# Mutating a nanobody against a RelE/ParE toxin

The target is a RelE/ParE family toxin, or possibly one domain of it, from a type II toxin-antitoxin system in Robertmurraya.

Target sequence: MEKILKQTEKKNKHLYSELIKKRQEIVNDPLIGTKLKGDLKEFRSLDFKFKGHELRICYAYYQEDNHVVFLYAGTRENFYDEVKRYVNR

Starting nanobody: QVQLAETGGGLVQPGGARTLSCAASESISSLDFLGWYRQAPGKPRELVAEIDDDDNTFYGDSLKGRFTISRDNAANTVNLQMNNLAPEDTALYYCNALKFVGVIFNIYWGQGTQVTVSS

Modelled complex:
Amino acid sequence: MEKILKQTEKKNKHLYSELIKKRQEIVNDPLIGTKLKGDLKEFRSLDFKFKGHELRICYAYYQEDNHVVFLYAGTRENFYDEVKRYVNR
Amino acid sequence: QVQLAETGGGLVQPGGARTLSCAASESISSLDFLGWYRQAPGKPRELVAEIDDDDNTFYGDSLKGRFTISRDNAANTVNLQMNNLAPEDTALYYCNALKFVGVIFNIYWGQGTQVTVSS
């Protein structure tokens, strides 16, 4: 997650700024994301729009340790495809 | 576990200034993000300011320009300078730290320090 944020900062400062805001929202209230269904029921998604695209941050929250595991940030494509879509859409 | 302790709260007159400080139980150079959030009575907690390990800063939408976050590595504190305070700034101010271990974001909060702005 941190490496992708740093790469995003270099390529698209607006997207980076938005991802930081969403991470701040999750840190402030880890329960804000919608629980996913089925095999992913332990995970949550926080969905938002950026430049006409629907983006998703997928994470898990472990309340006893107060930590968050970030699994995915970007479109519904895999994490690698997110990098291809960062630039100025 | 990282422990955070806020100081600098209290009663302030409108238009006044105040500096909040947050001490950490480990070196702040080992923390990936440090920040301040606040919660006014009956309102959700909101971001005030955040600083990363490269000293990039991020501010709440309406707070930039009046509030300044900084780190002091020698004192091992993260500080919030607040200027031109108004009654709407009355809140419990929390220090926050994030420590990354691989894909895990460990989230730490202080107990909060009260700032009250009243005429």

The site spans a helical face of the toxin, including E9, Y16, I20, R23, Q24, V27 and N28, and a strand from N66 to F70. The nanobody's CDR3 loop pairs with that strand, while CDR1, CDR2 and the framework meet the helices. Numbering is sequential along each chain, with no antibody scheme.

Every structure and outcome here is computed, not measured. Each trial mutates the best design so far and is compared with it. Mutated residues belong to the nanobody, and the residues they touch belong to the toxin.

## Trial 1: F33->W

F33 in CDR1 rests against the toxin's I20 and R23. How does a larger ring fare?

Prediction: a large loss, with no reliable pose. There is probably too little room for tryptophan's double ring.

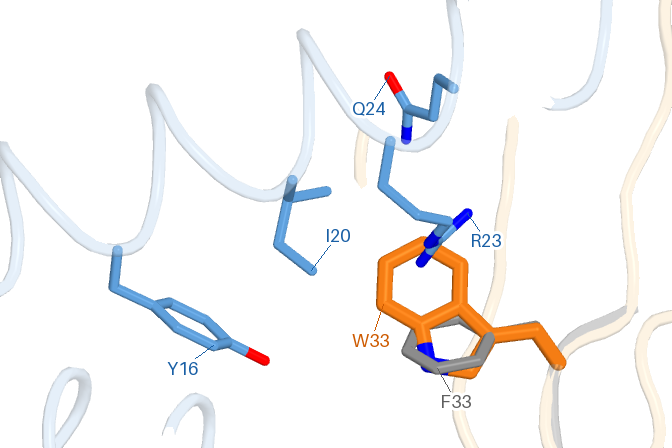
F33->W overlaid on the earlier pose near I20 and R23, with the old side chain gray, the new one orange and target residues blue. The close-ups each come from a single predicted structure, whose polar contacts are dashed; the description keeps to bonds found in a majority of the models.

## Trial 2: D53->E, N56->G, I107->L

D53 has no lasting contact, N56 grazes E9, and I107 covers V27 while hydrogen bonding to N66 through its backbone. What do these three swaps do?

Prediction: the variant scores far below the start. Its placement is uncertain, and no single mutation can be blamed.

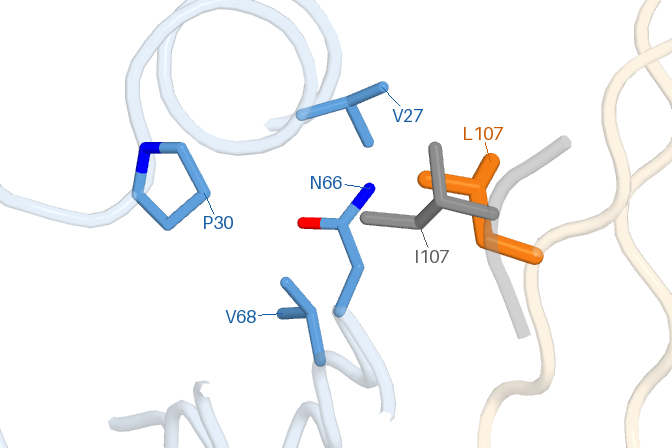
I107->L beside target V27, N66 and V68.

## Trial 3: N56->R, F58->W, V103->I

N56 skims E9, and F58 lies on Y16 and I20. V103 touches V69 and pairs with F70's backbone. What if all three grow?

Prediction: a gain, and this becomes the best design so far. R56 forms a salt bridge with E9, while W58 and I103 keep their predecessors' contacts. The charge pair plausibly helps, though the mutations share the credit.

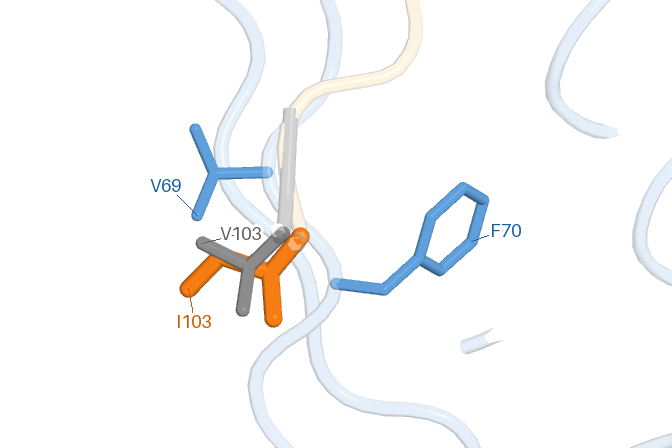
V103->I beside target V69 and F70.

## Trial 4: I107->S

I107 sits against V27 and bonds to N66. Can a small polar residue stand in?

Prediction: very harmful. S107 only brushes those residues, and neighboring CDR3 contacts rearrange. Serine likely leaves the greasy V27 poorly covered.

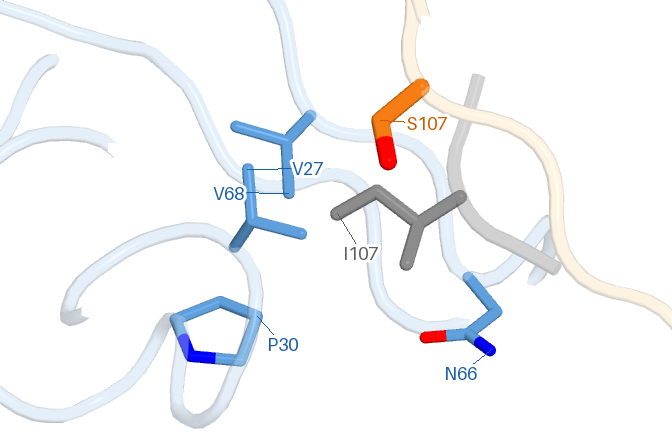
I107->S beside target V27 and N66.

## Trial 5: D54->K, I103->F, F105->L

D54 just reaches K6, and I103 touches V69. F105 contacts M1, R23 and F70 and pairs with V68's backbone. How does a charge reversal combine with two hydrophobic swaps?

Prediction: the variant ranks higher and is carried forward. K54 adds another salt bridge to E9, while binder R56 gains a hydrogen bond to Y16 and binder F100 reaches F70. These may outweigh F103 leaving V69 and L105 leaving M1.

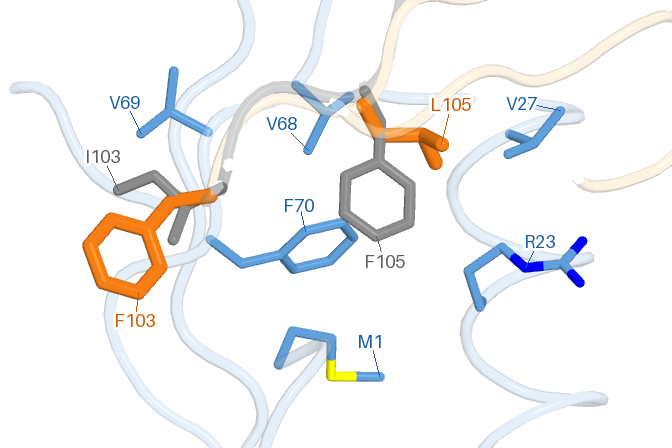
F105->L and I103->F near target M1, R23, V69 and F70.

## Trial 6: F33->I, G102->Y, F103->L

F33 covers I20 and R23, G102 grazes E2, and F103 pairs with F70's backbone. What comes of removing two rings and adding one?

Prediction: a loss. I33 only skims R23, Y102 finds no stable partner, and the contacts gained in trial 5 disappear. Thinner packing at 33 may contribute.

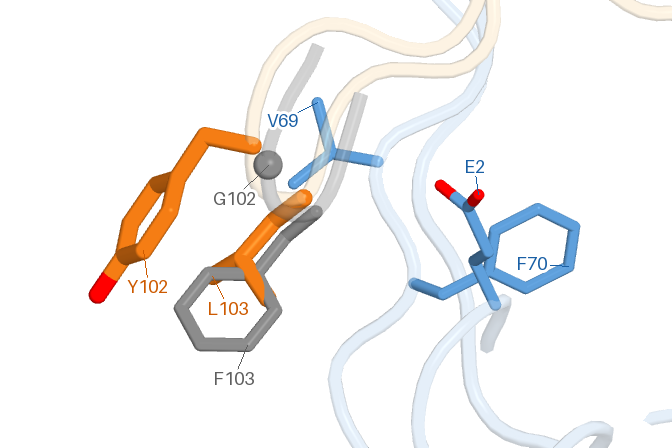
F103->L and G102->Y near target E2, V69 and F70.

## Trial 7: F103->I

F103 holds F70 through its backbone. What does returning to isoleucine do?

Prediction: helpful, so I103 is kept. Contact with V69 returns and the backbone bond stays. Isoleucine branches near the backbone, a shape that suits strands and seems to fit V69. Trial 5 thus appears to have gained despite its phenylalanine.

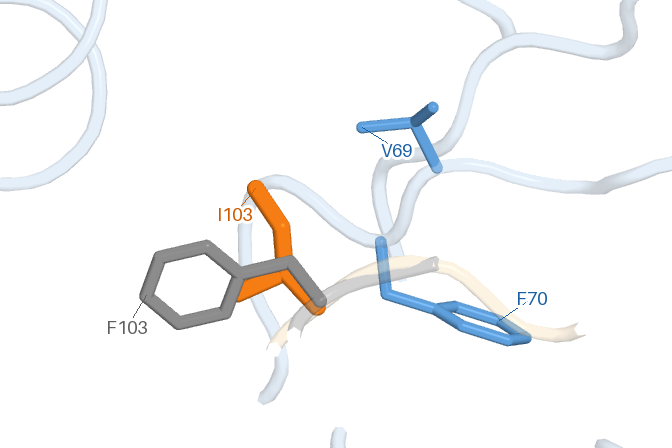
F103->I beside target V69 and F70.

## Trial 8: R56->D, W58->F, L105->V

R56 engages E9 and Y16, W58 lies on Y16 and I20, and L105 contacts R23 and F70. How do three smaller residues compare?

Prediction: they rank lower. D56 puts negative charge beside E9, which likely repels it, and V105 falls short of R23. F58 keeps both partners.

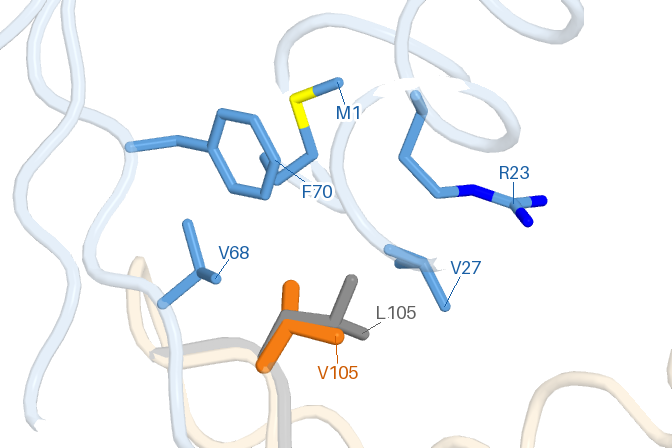
L105->V near target R23, V68 and F70.

## Trial 9: L105->T

L105 spans R23 and F70 and bonds to V68's backbone. What does threonine do here?

Prediction: a loss. T105 retains F70 and the backbone bond but misses R23, and binder K54 and F100 lose contacts too. Like valine, threonine is probably too short.

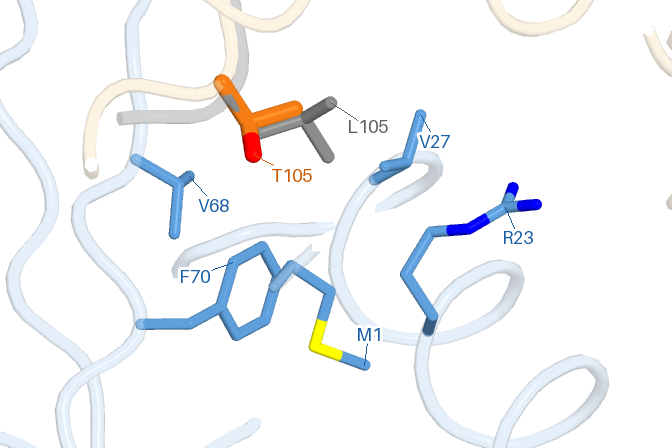
L105->T near target R23, V68 and F70.

## Trial 10: S29->L, D52->S, I104->T

S29 has no regular partner, D52 brushes Y16, and I104 leans on H67. Do these positions matter?

Prediction: essentially no change, so the mutations are left behind. L29 and S52 make no lasting contacts, and T104 touches H67 and V69. These positions seem tolerant.

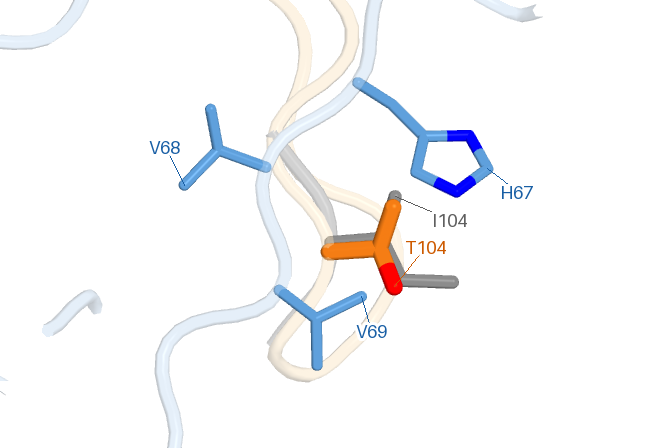
I104->T beside target H67 and V69.

## Trial 11: F33->I, N106->S, I107->S

F33 covers I20 and R23, N106 grazes N66 and H67, and I107 covers V27. What happens when all three shrink?

Prediction: a large loss, without a dependable pose. I107->S was already costly alone and probably contributes.

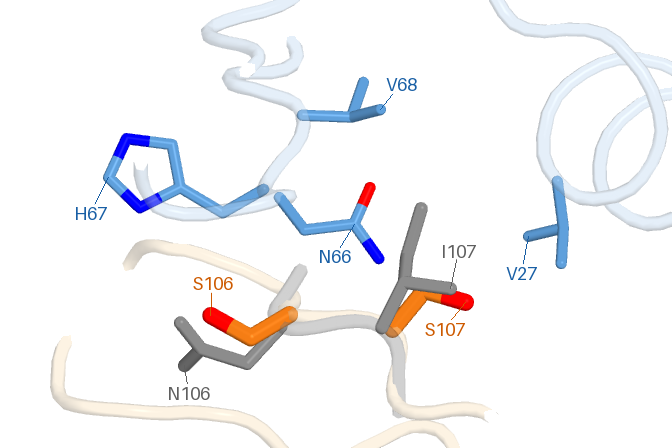
I107->S and N106->S overlaid on the earlier pose near target V27, N66 and H67.

## Trial 12: K54->Q, L98->A, F100->Y

K54 pairs with E9, L98 contacts R23 and V27, and F100 meets E2 and F70. How do a neutral amide, a methyl and an added hydroxyl fare?

Prediction: far below the best design so far. Q54 loses the salt bridge, A98 has no stable contact, and Y100 merely skims M1, E2 and L5. Losing charge pairing and packing together is the likely cause.

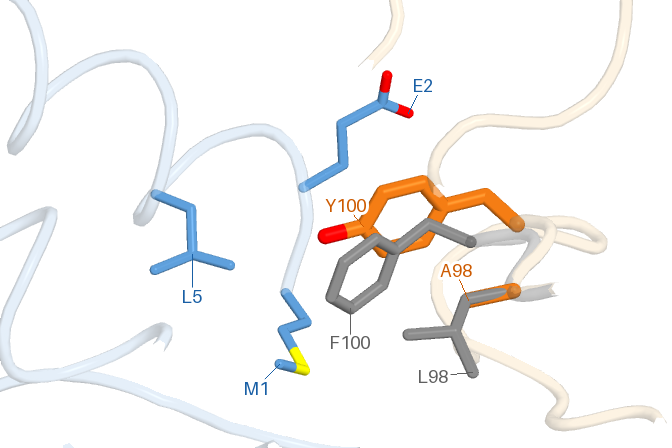
F100->Y and L98->A near target M1, E2 and L5, with the old binder overlaid on the new pose.

## Trial 13: L98->F, F100->W, L105->P

L98 touches R23 and V27, F100 touches E2 and F70, and L105 pairs with V68's backbone. What do two bulkier residues and a proline bring?

Prediction: the variant ranks much lower and has no clear placement. Proline lacks the backbone NH used in strand pairing, though the larger rings could also crowd the interface.

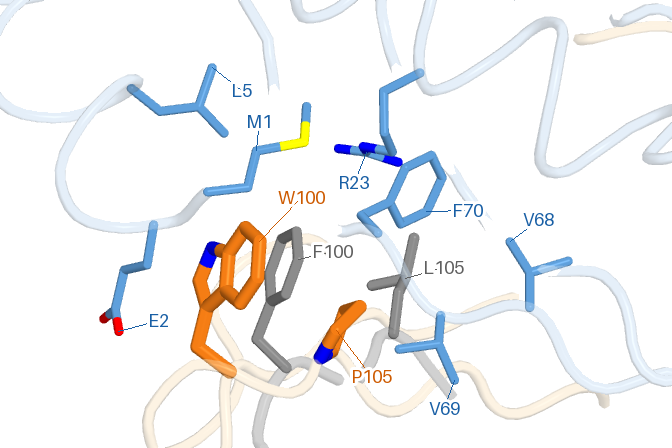
L105->P and F100->W near target E2, R23, V68 and F70.

## Trial 14: I104->R

I104 leans on H67. What does a positive charge do here?

Prediction: harmless, but with no real gain, so I104 stays. R104 keeps H67 and forms a salt bridge with D65. An exposed charge pair may barely repay the water it displaces.

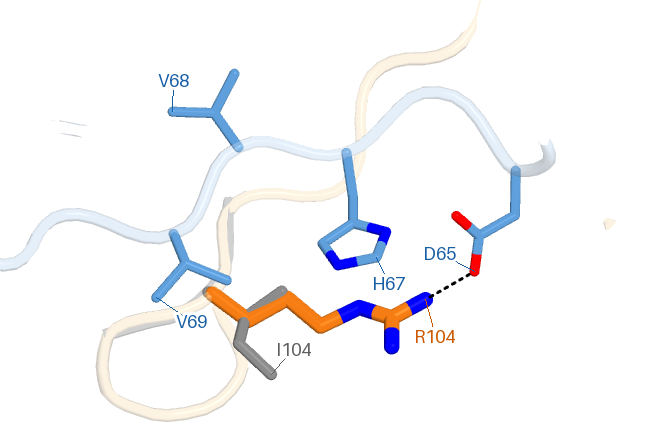
I104->R beside target D65 and H67.

## Trial 15: K54->S, R56->D, L105->V

K54 and R56 both pair with E9, while L105 spans R23 and F70. What follows from replacing all three?

Prediction: a loss. Both salt bridges vanish, D56 faces a like charge, and V105 misses R23. As in trial 8, charge and reach could each be responsible.

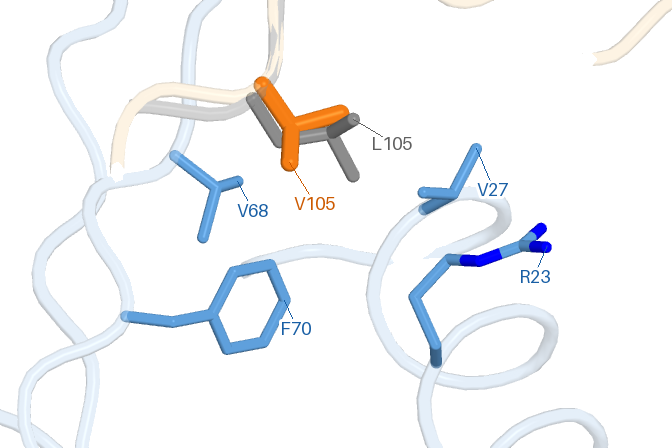
L105->V near target R23, V68 and F70.

## Trial 16: E50->D, G102->D, N106->P

E50 forms a salt bridge with R23 and a hydrogen bond with Q24. G102 grazes E2, and N106 grazes N66 and H67. How do two aspartates and a proline fare?

Prediction: very harmful, leaving the pose unresolved. D50 may be too short, D102 may repel E2, or P106 may distort the strand.

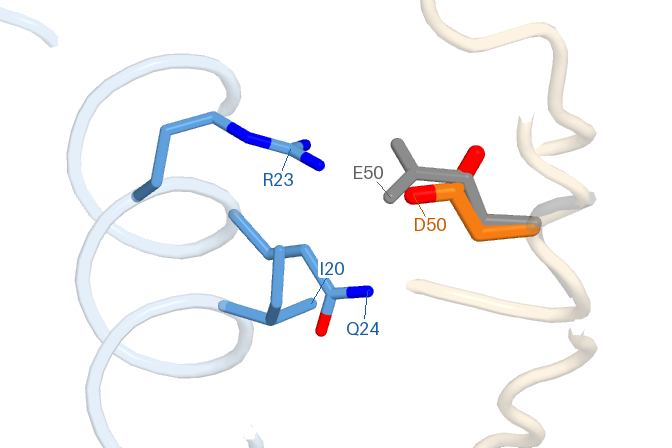
E50->D overlaid on the earlier pose near target R23 and Q24.

## Trial 17: F33->D, N106->W, I107->G

F33 lies on I20 and R23, N106 skims N66 and H67, and I107 lies on V27. What if the bulk moves to 106?

Prediction: a steep drop, with no trustworthy pose. Stripping hydrophobic side chains from both 33 and 107 is a plausible cause.

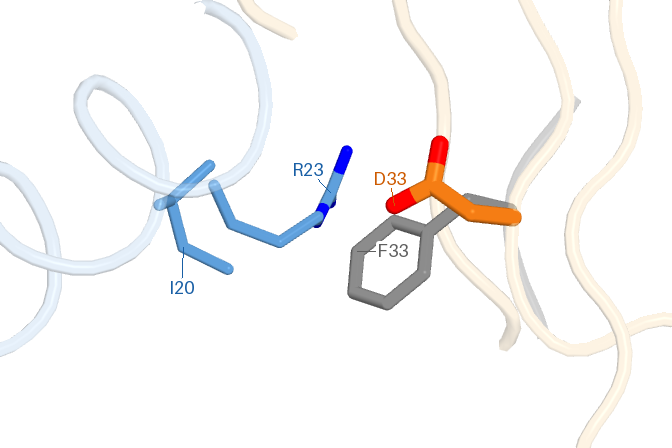
F33->D overlaid on the earlier pose near target I20 and R23.

## Trial 18: N96->R

N96 makes only glancing contact with V27. How does a long, charged residue fit?

Prediction: a large loss, and no settled pose. The light original contact doesn't explain this, but arginine may crowd the interface or bury an unpaired charge.

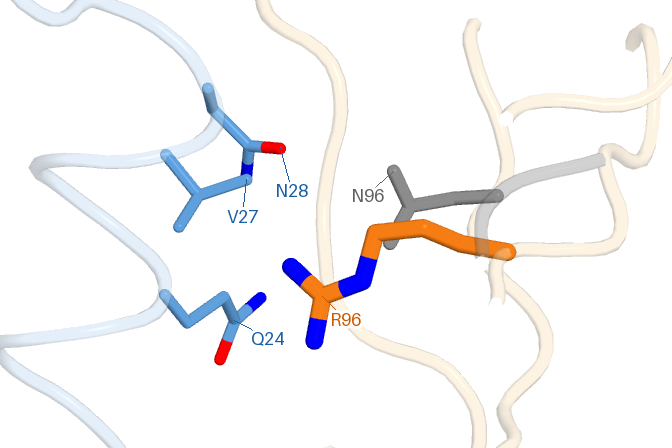
N96->R near target Q24, V27 and N28.

## Trial 19: F33->Y, I103->V, I107->S

F33 contacts I20 and R23, I103 holds V69 and F70, and I107 holds V27 and N66. What do two close substitutions and a serine do together?

Prediction: the variant ranks lower. Y33 keeps its packing and hydrogen bonds to Y16, but CDR3 shifts: V103 moves to Y86, and S107 bonds to H67 and V68. This rearrangement may partly offset the missing isoleucine at 107.

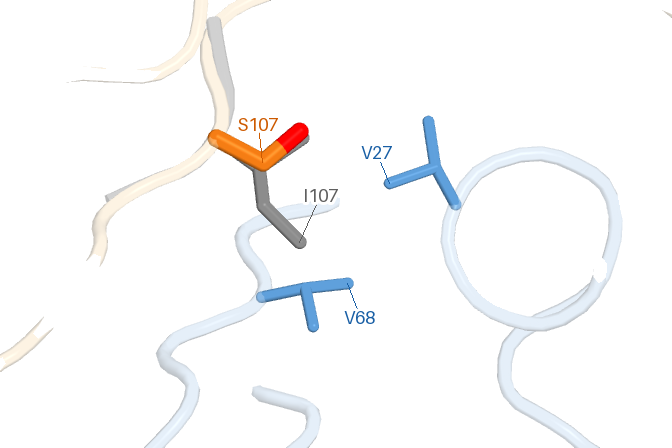
I107->S near target V27 and V68, with the old binder overlaid on the new pose.

## What this target wants

The overall best comes from trial 7. It carries D54->K, N56->R, F58->W, V103->I and F105->L, and it ranks far above the start with a confidently predicted interface.

Final sequence: QVQLAETGGGLVQPGGARTLSCAASESISSLDFLGWYRQAPGKPRELVAEIDDKDRTWYGDSLKGRFTISRDNAANTVNLQMNNLAPEDTALYYCNALKFVGIILNIYWGQGTQVTVSS

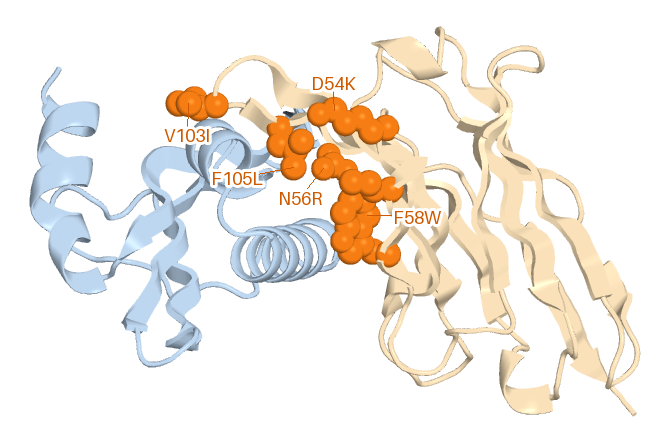
The final complex, with the target pale blue, the binder pale orange and side chains that differ from the start as orange spheres.

The predictions favor a CDR3 whose backbone at 103, 105 and 107 pairs with the toxin's F70, V68 and N66. Its side chains should be hydrophobic: isoleucine at 103 for V69, leucine at 105 to reach R23, and isoleucine at 107 for V27. Binder L98 and F100 extend that packing, while 104 tolerates polar or charged residues.

On the helical face, they favor phenylalanine at 33 and an aromatic at 58 around the toxin's I20, plus positive residues at 54 and 56 facing E9, though those two were only changed alongside others. The best design also keeps E50 against R23 and Q24, and framework Y37, R45, L47 and W109 against Q24, V27 and N28.

The clearest predicted harm comes from tryptophan at 33, arginine at 96, threonine at 105 and serine at 107. Combined trials also argue against an acid facing E9 and proline in the paired strand.